# Reshaping a minibinder against 8-oxo-dGTP diphosphatase

Our surface is the edge of a beta sheet in a bacterial 8-oxo-dGTP diphosphatase, where lysines and arginines lie among nonpolar and aromatic side chains. A 69-residue minibinder covers it with a strand, a helix and nearby loops.

Here is the target: MPEETKLLKVVAGIVLRGRTALFAQRPAGKSYAGQWEFPGGKAEPGECLCEALQRELMEELRIRPLKFRLWKAITKSYTRTRIRLYFYIIPEFEGTPNACEGQQIAWLLPQHALDLPLLAADVPIVRALAFEIERC

And here is our starting binder: ELLEDDEGWVIVDFENGTWYYSDASGKIPYSGRFSDLLEEYDLDLDLNDPEGAEFFVDFIESLAEEFEQ

Modelled complex:
């Protein structure tokens, strides 16, 4: 085994408004340009996951989560890297989302978001969210 | 031989209190409920606490690695 495998922790916010969730489209010039995802980003060294979630949402959208809970975590292993995505449900937030990093944003019903080019890791999460929202 | 490609997934579902490991072929050789793990390994964790939840994710991942041996 390699002596050291890096773990990249990524937080993602499922910001809810009614039966819709907020999605962001990766801008030109970035990896996976044009793909849609839940807003979020990498946790910084020494930063807890809650701090990372709050910071990323403020930087990207100028919103502050008022209530949030860890919904699902997915870990995918690659040769020398593990990527762990922590998806938080955010039913309440303060502020009006404003795309601060050149991305497009949209409030979408999760089942409609499945018709967009979603980032691969988000697809099963969006599918699960669509199922939960349709049950309610 | 130990191939570390993008074959496996560890999924931890806090909504339903379940976890699973999916291998490269799409099979799910290991899965379970949080309650079974907490009881079997005598874990005293508060999964509503962020640190407890993060520890539990680490624990499940380590357990999945042992199953791969």
């Amino acid at each position: 085994m390699p002596e050291e495998t890096k773990l990249l922790k990524v937080v993602a916010g499922i910001v809810l408004r009614g039966r819709t969730a907020l999605f962001a489209q990766r801008p030109a010039g970035k990896s996976y340009a044009g793909q849609w995802e839940f807003p979020g980003g990498k946790a910084e060294p020494g930063e807890c996951l809650c701090e990372a979630l709050q910071r990323e949402l403020m930087e990207e959208l100028r919103i502050r989560p008022l209530k949030f809970r860890l919904w699902k975590a997915i870990t995918k292993s690659y040769t020398r890297t593990r990527i762990r995505l922590y998806f938080y449900i955010i039913p309440e937030f303060e502020g009006t989302p404003n795309a601060c990093e050149g991305q497009q944003i949209a409030w979408l019903l999760p089942q409609h978001a499945l018709d967009l080019p979603l980032l691969a890791a988000d697809v099963p999460i969006v599918r699960a969210l669509a199922f939960e929202i349709e049950r309610c | 031989e130990l191939l570390e490609d993008d074959e496996g997934w560890v999924i931890v579902d806090f909504e339903n209190g379940t976890w699973y490991y999916s291998d490269a072929s799409g099979k799910i050789p290991y899965s379970g409920r949080f309650s079974d793990l907490l009881e079997e390994y005598d874990l005293d964790l508060d999964l509503n606490d962020p640190e407890g939840a993060e520890f539990f994710v680490d624990f499940i991942e380590s357990l999945a690695e042992e199953f791969e041996q």

The binder's first strand and the loop after it pair with the target's backbone from Trp71 to Thr75, while its second helix faces the target's Lys9, Arg82 and Arg84. Each round makes replacements in the working design, the best binder so far. All the structures and binding effects are computed rather than measured, so they may be mistaken.

## Round 1

We change glutamate 4 to valine and phenylalanine 14 to leucine, both in loops. The pair is predicted to impair binding severely, so we keep the start. Glu4 originally touches target Thr79, and Phe14 rests against target Leu70 and Trp71. Afterwards the binder cannot be placed reliably, and we cannot assign the blame.

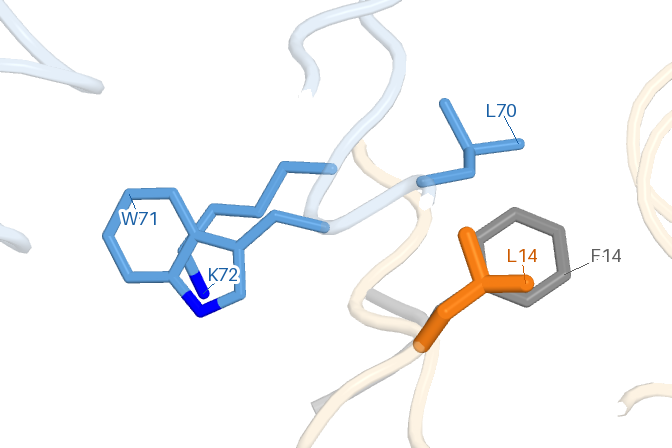
Phenylalanine 14 to leucine beside target Leu70 and Trp71, with the old side chain gray, the new orange and the target's residues blue. Here and below, any dashes link polar atoms that lie close in one sampled model; the text goes by what most predictions agree on, which may be fewer bonds.

## Round 2

Now take phenylalanine 14 to tyrosine alone. The modelled interaction gets weaker, and we drop it. Tyrosine keeps the old contacts and adds target Lys72, but binder Asp13 stops resting against that lysine and binder Pro50 leaves target Cys50. Perhaps accommodating the hydroxyl shifts the binder.

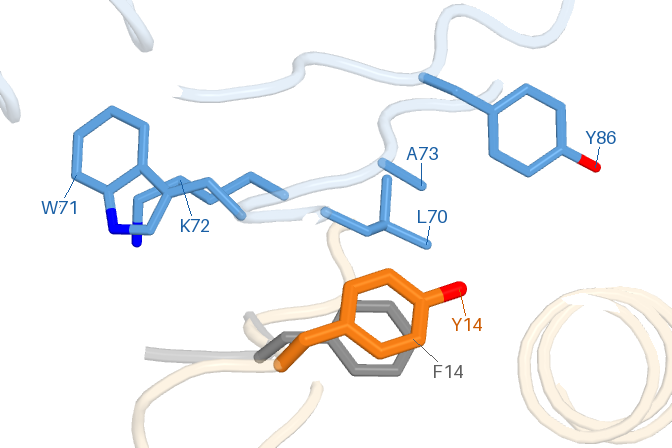
Phenylalanine 14 to tyrosine among target Leu70, Trp71 and Lys72.

## Round 3

In the first strand, glutamate 7 to tyrosine is predicted to be tolerated, without benefit. Glutamate only grazes the target, whereas Tyr7 meets target Ser77, Tyr78 and Thr79 and hydrogen-bonds through its backbone to target Lys76. Extra contact need not help, and the working design stands.

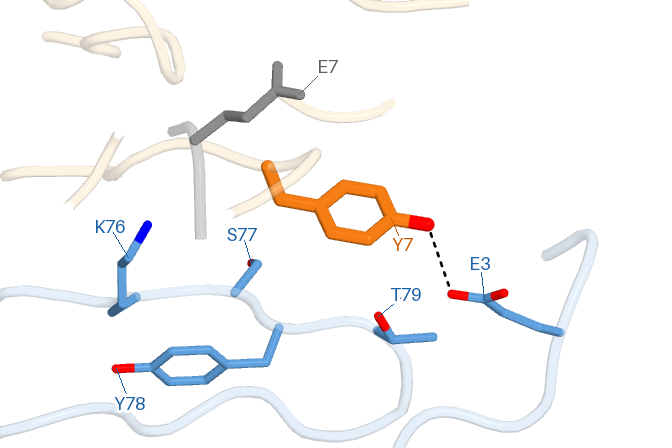
Glutamate 7 to tyrosine along target Lys76 to Thr79.

## Round 4

Together, aspartate 6 to threonine, glutamate 7 to serine and phenylalanine 14 to methionine are predicted to weaken binding. Position 6 lets go of target Lys76 and Tyr78, although Ser7's backbone bonds to that lysine and Met14 keeps the ring's partners. Binder Glu61 also loses its salt bridge to target Arg82. Either loss might matter; we keep none of these replacements.

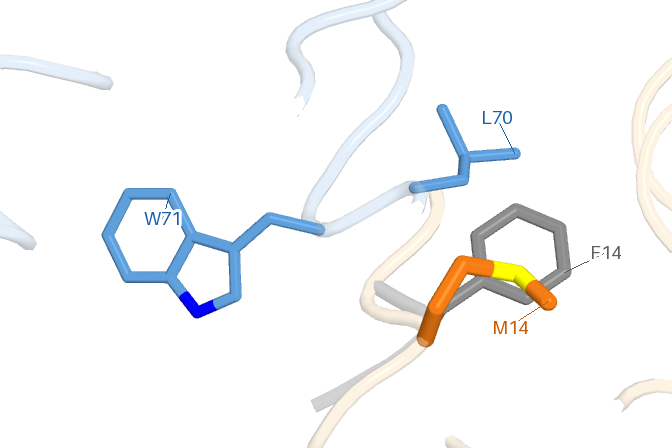
Phenylalanine 14 to methionine beside target Leu70 and Trp71.

## Round 5

On the second helix, valine 57 to methionine is predicted to strengthen binding greatly. Valine touches target Ala73 and Arg84; methionine also reaches target Thr75 and Tyr86. Its longer, flexible, nonpolar side chain probably fills space over the sheet that valine leaves open. This replacement comes alone, so it earns the credit, and it enters the working design.

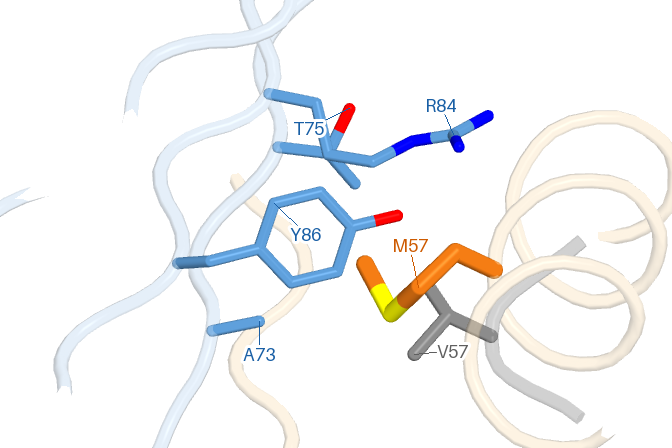
Valine 57 to methionine among target Ala73, Thr75, Arg84 and Tyr86.

## Round 6

Next come glycine 8 to threonine, phenylalanine 14 to threonine and glutamate 65 to glutamine. This variant is far less likely to bind, by the model, and we discard it. Both threonines add hydrogen bonds, but position 14 gives up target Lys72 and Ala73, and neutral Gln65 loses the bridge to target Arg82. The new bonds apparently cannot repay the lost ring and charge.

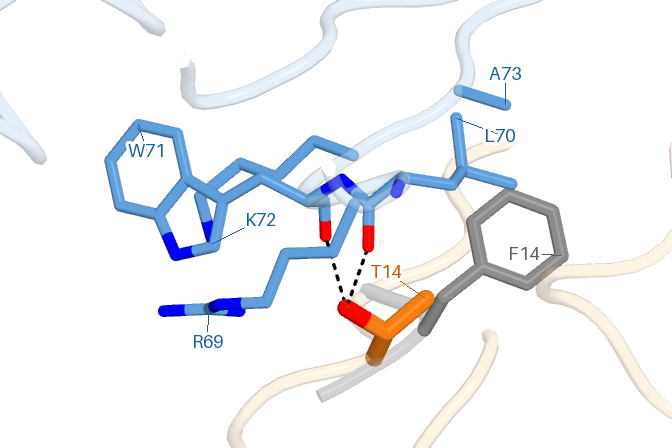
Phenylalanine 14 to threonine along target Arg69 to Ala73.

## Round 7

We combine glycine 8 to proline, asparagine 48 to serine, methionine 57 to alanine and glutamate 68 to serine. The set is predicted to be very damaging, and we leave it behind. Positions 8, 48 and 68 make little or no contact either way, while Ala57 falls short of target Ala73, Thr75 and Tyr86. That fits a need for length at 57, though proline could also disturb the strand.

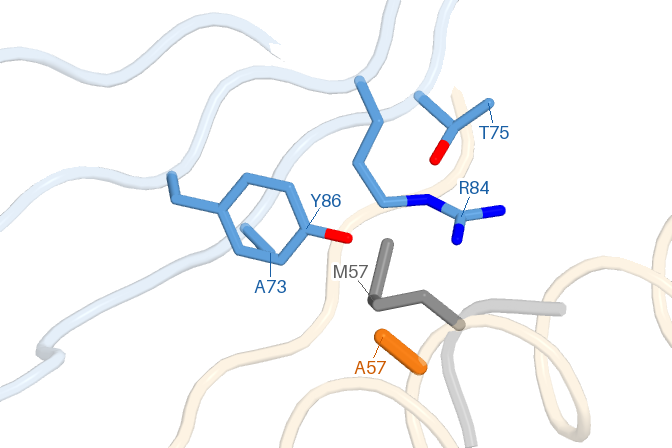
Methionine 57 to alanine facing target Ala73, Thr75, Arg84 and Tyr86.

## Round 8

With glutamate 1 to alanine, aspartate 58 to asparagine and glutamate 61 to leucine, the modelled interaction gets much weaker. Beforehand, both helix acids pair with target Arg84, and Glu61 also engages target Arg82 and Thr75. Afterwards no dependable arrangement emerges. Removing the arginines' partners is a plausible cause, and we keep the acids.

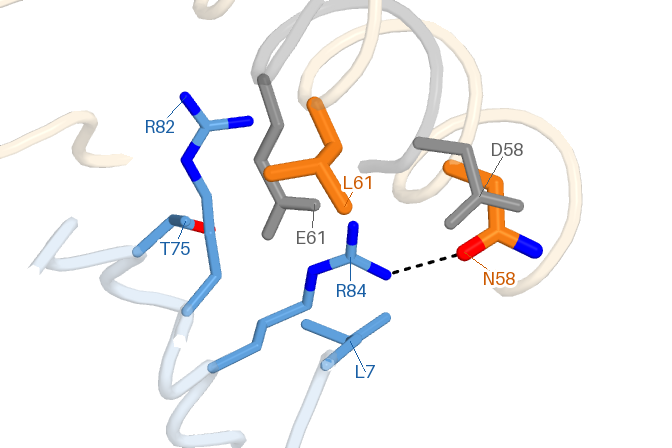
Glutamate 61 to leucine and aspartate 58 to asparagine near target Thr75, Arg82 and Arg84.

## Round 9

Tryptophan 9 to lysine, isoleucine 11 to leucine and glutamate 15 to lysine are predicted to impair binding sharply. Leu11 still lies against target Ile74. Lys9, however, sits near target Lys76, and Lys15 approaches target Arg135 despite pairing with target Glu132. Repulsion may contribute, and the working design stays.

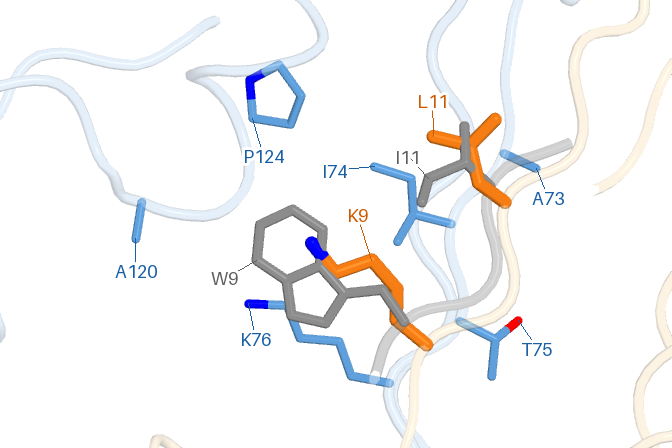
Tryptophan 9 to lysine and isoleucine 11 to leucine beside target Ile74 and Lys76.

## Round 10

Glutamate 7 to lysine with alanine 53 to glutamine is predicted to be advantageous, and we carry both forward. Glancing contacts become closer ones: Lys7 meets target Ser77 and bonds through its backbone to target Lys76, while Gln53 reaches from the helix to target Leu70. Binder Glu54 also gains bonds to target Arg84 and Tyr86. We cannot divide the credit.

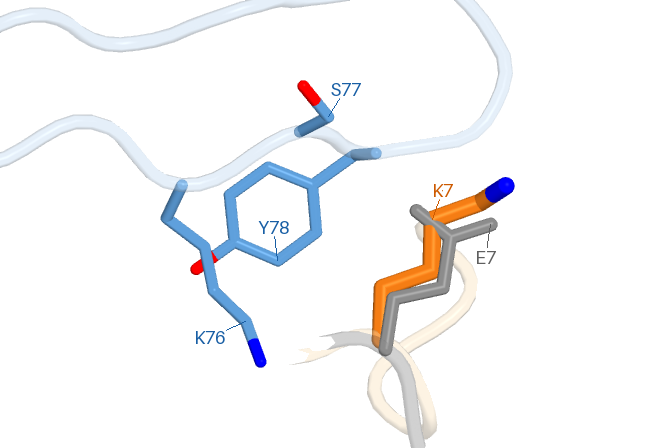
Glutamate 7 to lysine beside target Lys76, Ser77 and Tyr78.

## Round 11

Glutamate 1 to arginine and glutamine 53 to isoleucine leave predicted binding about level, so neither stays. At the binder's tip, Arg1 comes near the like charge of target Lys42. Ile53 touches target Leu70 as glutamine does, suggesting that this contact needs no amide.

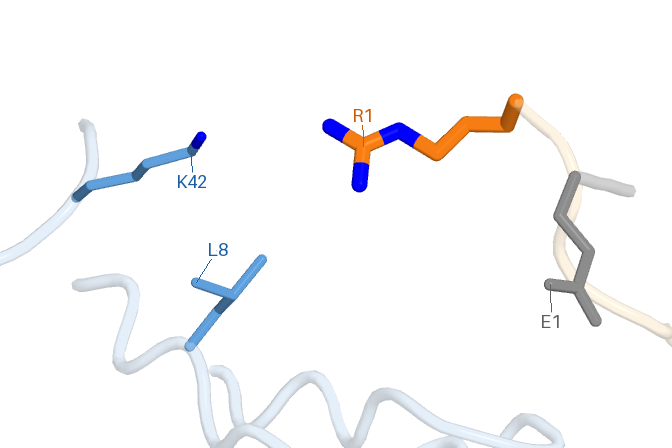
Glutamate 1 to arginine near target Leu8 and Lys42, with the old binder laid onto the new pose.

## Round 12

By itself, glutamate 15 to glutamine is predicted to be neutral. This loop residue stays against target Trp71 and trades its salt bridge with target Arg69 for a hydrogen bond. Its charge seems dispensable, though we retain glutamate.

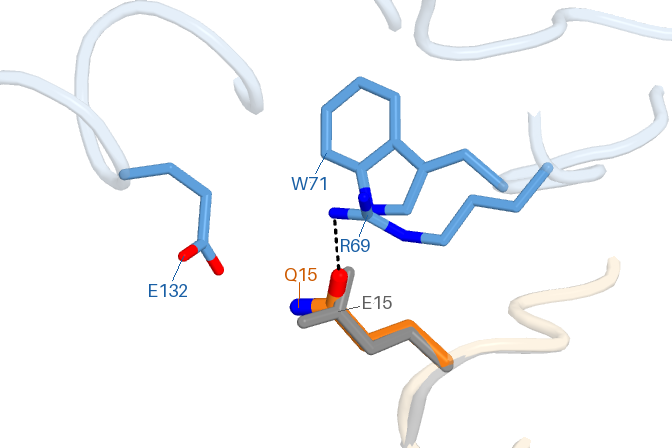
Glutamate 15 to glutamine beside target Arg69, Trp71 and Glu132.

## Round 13

We try glutamate 4 to asparagine, tryptophan 9 to serine and glutamate 61 to aspartate. They are predicted to improve binding, and all join the working design. Asn4 and binder Lys7 now pair backbone to backbone with target Thr79 and Ser77. Ser9 swaps tryptophan's broad contact for a hydrogen bond to target Lys76. The shorter Asp61 loses target Arg82 but holds Thr75 and Arg84. Extended backbone pairing may outweigh those losses.

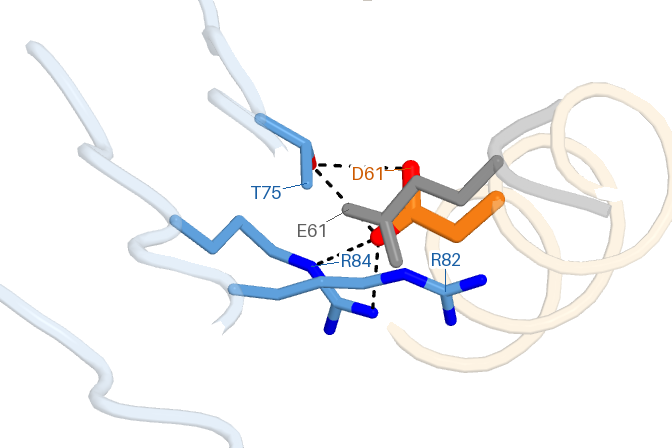
Glutamate 61 to aspartate facing target Thr75, Arg82 and Arg84.

## Round 14

Leucine 2 to proline, glutamate 54 to arginine and aspartate 61 to threonine are predicted to weaken binding greatly. Pro2 makes no lasting contact. Position 54 loses target Lys9, Leu49 and Tyr86, and Thr61 offers target Arg84 a hydrogen bond instead of a salt bridge. Again, stripping acids from this helix looks costly, and we reject the set.

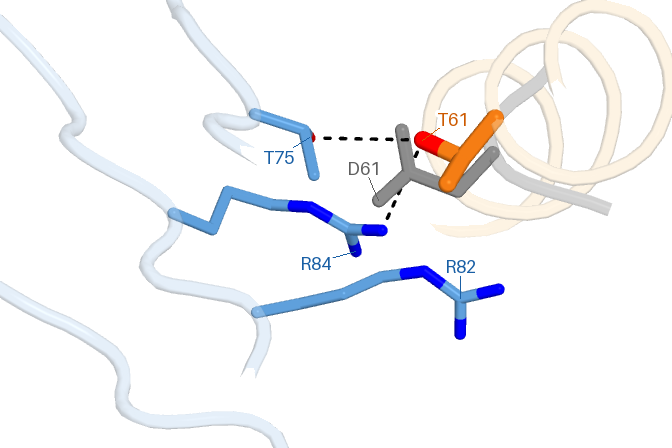
Aspartate 61 to threonine facing target Thr75, Arg82 and Arg84.

## Round 15

After valine 10 to serine, the design is less likely to bind, by the model, so valine stays. The backbone bond to target Thr75 survives, so the direct contact doesn't explain this. Valine's branched side chain favors strands and may steady the fold; with serine, the helix loses contacts with target Leu49, Leu70 and Ala73.

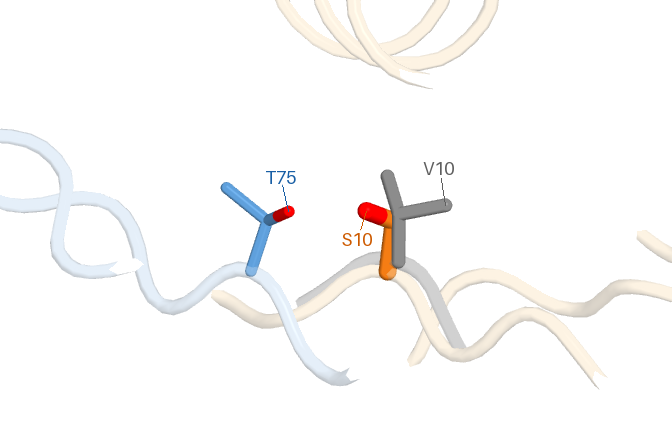
Valine 10 to serine opposite target Thr75.

## Round 16

Consider aspartate 6 to leucine, valine 12 to alanine, alanine 64 to methionine and glutamate 68 to asparagine. The modelled interaction gets stronger, and we adopt all four. Leu6 lies against target Lys76 as well as Tyr78, Ala12 preserves the backbone bond to target Ala73, and Met64 and Asn68 make no lasting contact. Leucine's nonpolar surface is a plausible contributor, but it isn't tested alone.

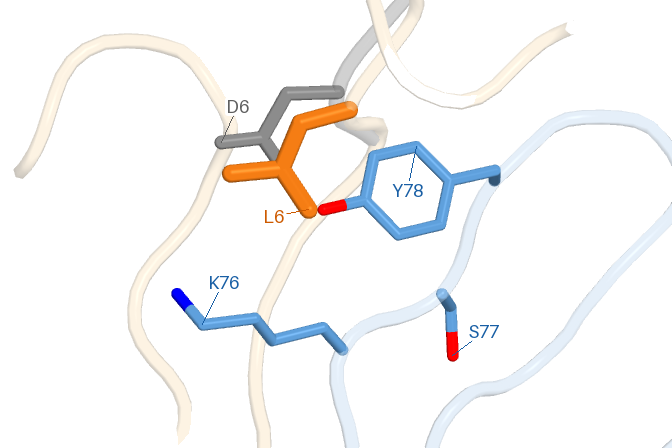
Aspartate 6 to leucine beside target Lys76, Ser77 and Tyr78.

## Round 17

Leucine 3 to phenylalanine, aspartate 5 to asparagine and lysine 7 to asparagine are predicted to be tolerated, with no gain, and are not kept. Position 3 leaves target Tyr78 and Ile83, and position 5 remains peripheral. Asn7 also leaves that tyrosine but keeps its backbone bond to target Ser77, which may matter more.

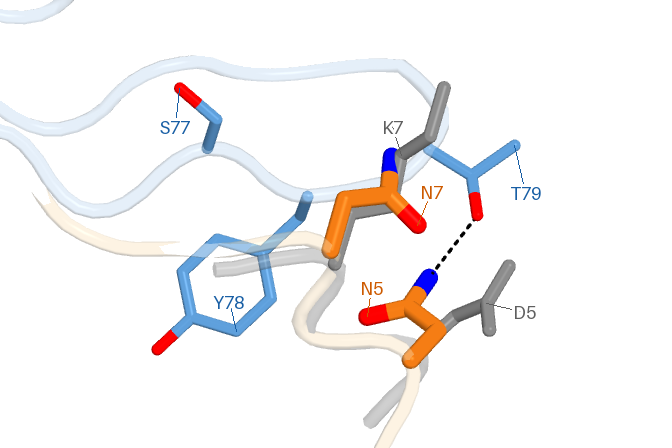
Lysine 7 to asparagine and aspartate 5 to asparagine near target Ser77, Tyr78 and Thr79.

## What this target wants

Our best design comes from round 16, carries the replacements of rounds 5, 10 and 13 too, and is predicted to bind far better than the start.

Here is its sequence: ELLNDLKGSVIADFENGTWYYSDASGKIPYSGRFSDLLEEYDLDLDLNDPEGQEFFMDFIDSLMEEFNQ

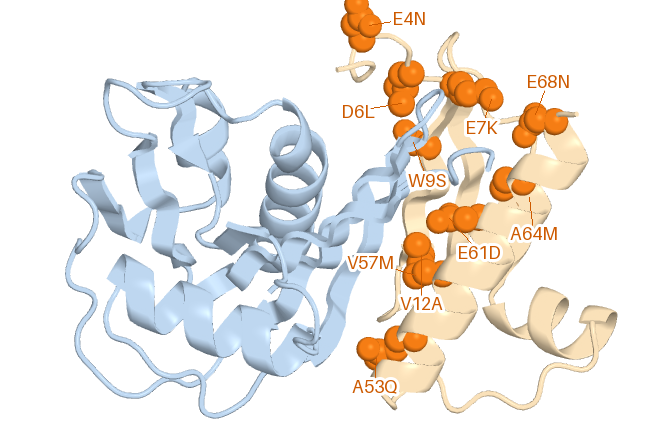
The whole final complex, with the target pale blue, the binder pale orange and side chains that differ from the start as orange spheres.

The predictions favor a binder whose backbone pairs with target Trp71, Ala73, Thr75 and Ser77. Along that stretch they prefer valine to serine at binder position 10, and phenylalanine at 14, against target Leu70. Leucine at 6 and serine at 9 belong to favorable combinations, while positions 7, 15 and 53 allow some variety.

On the helix, they favor a long nonpolar side chain at 57, where methionine gives the clearest single gain. Around it they favor acids: 54 for target Lys9, 58 and 61 for target Arg84, and 65 for target Arg82.

They disfavor shrinking 57, replacing Phe14, removing those acids and putting lysine at 9 beside target Lys76. Most of these warnings come from combined replacements, so the cost of each one remains an inference.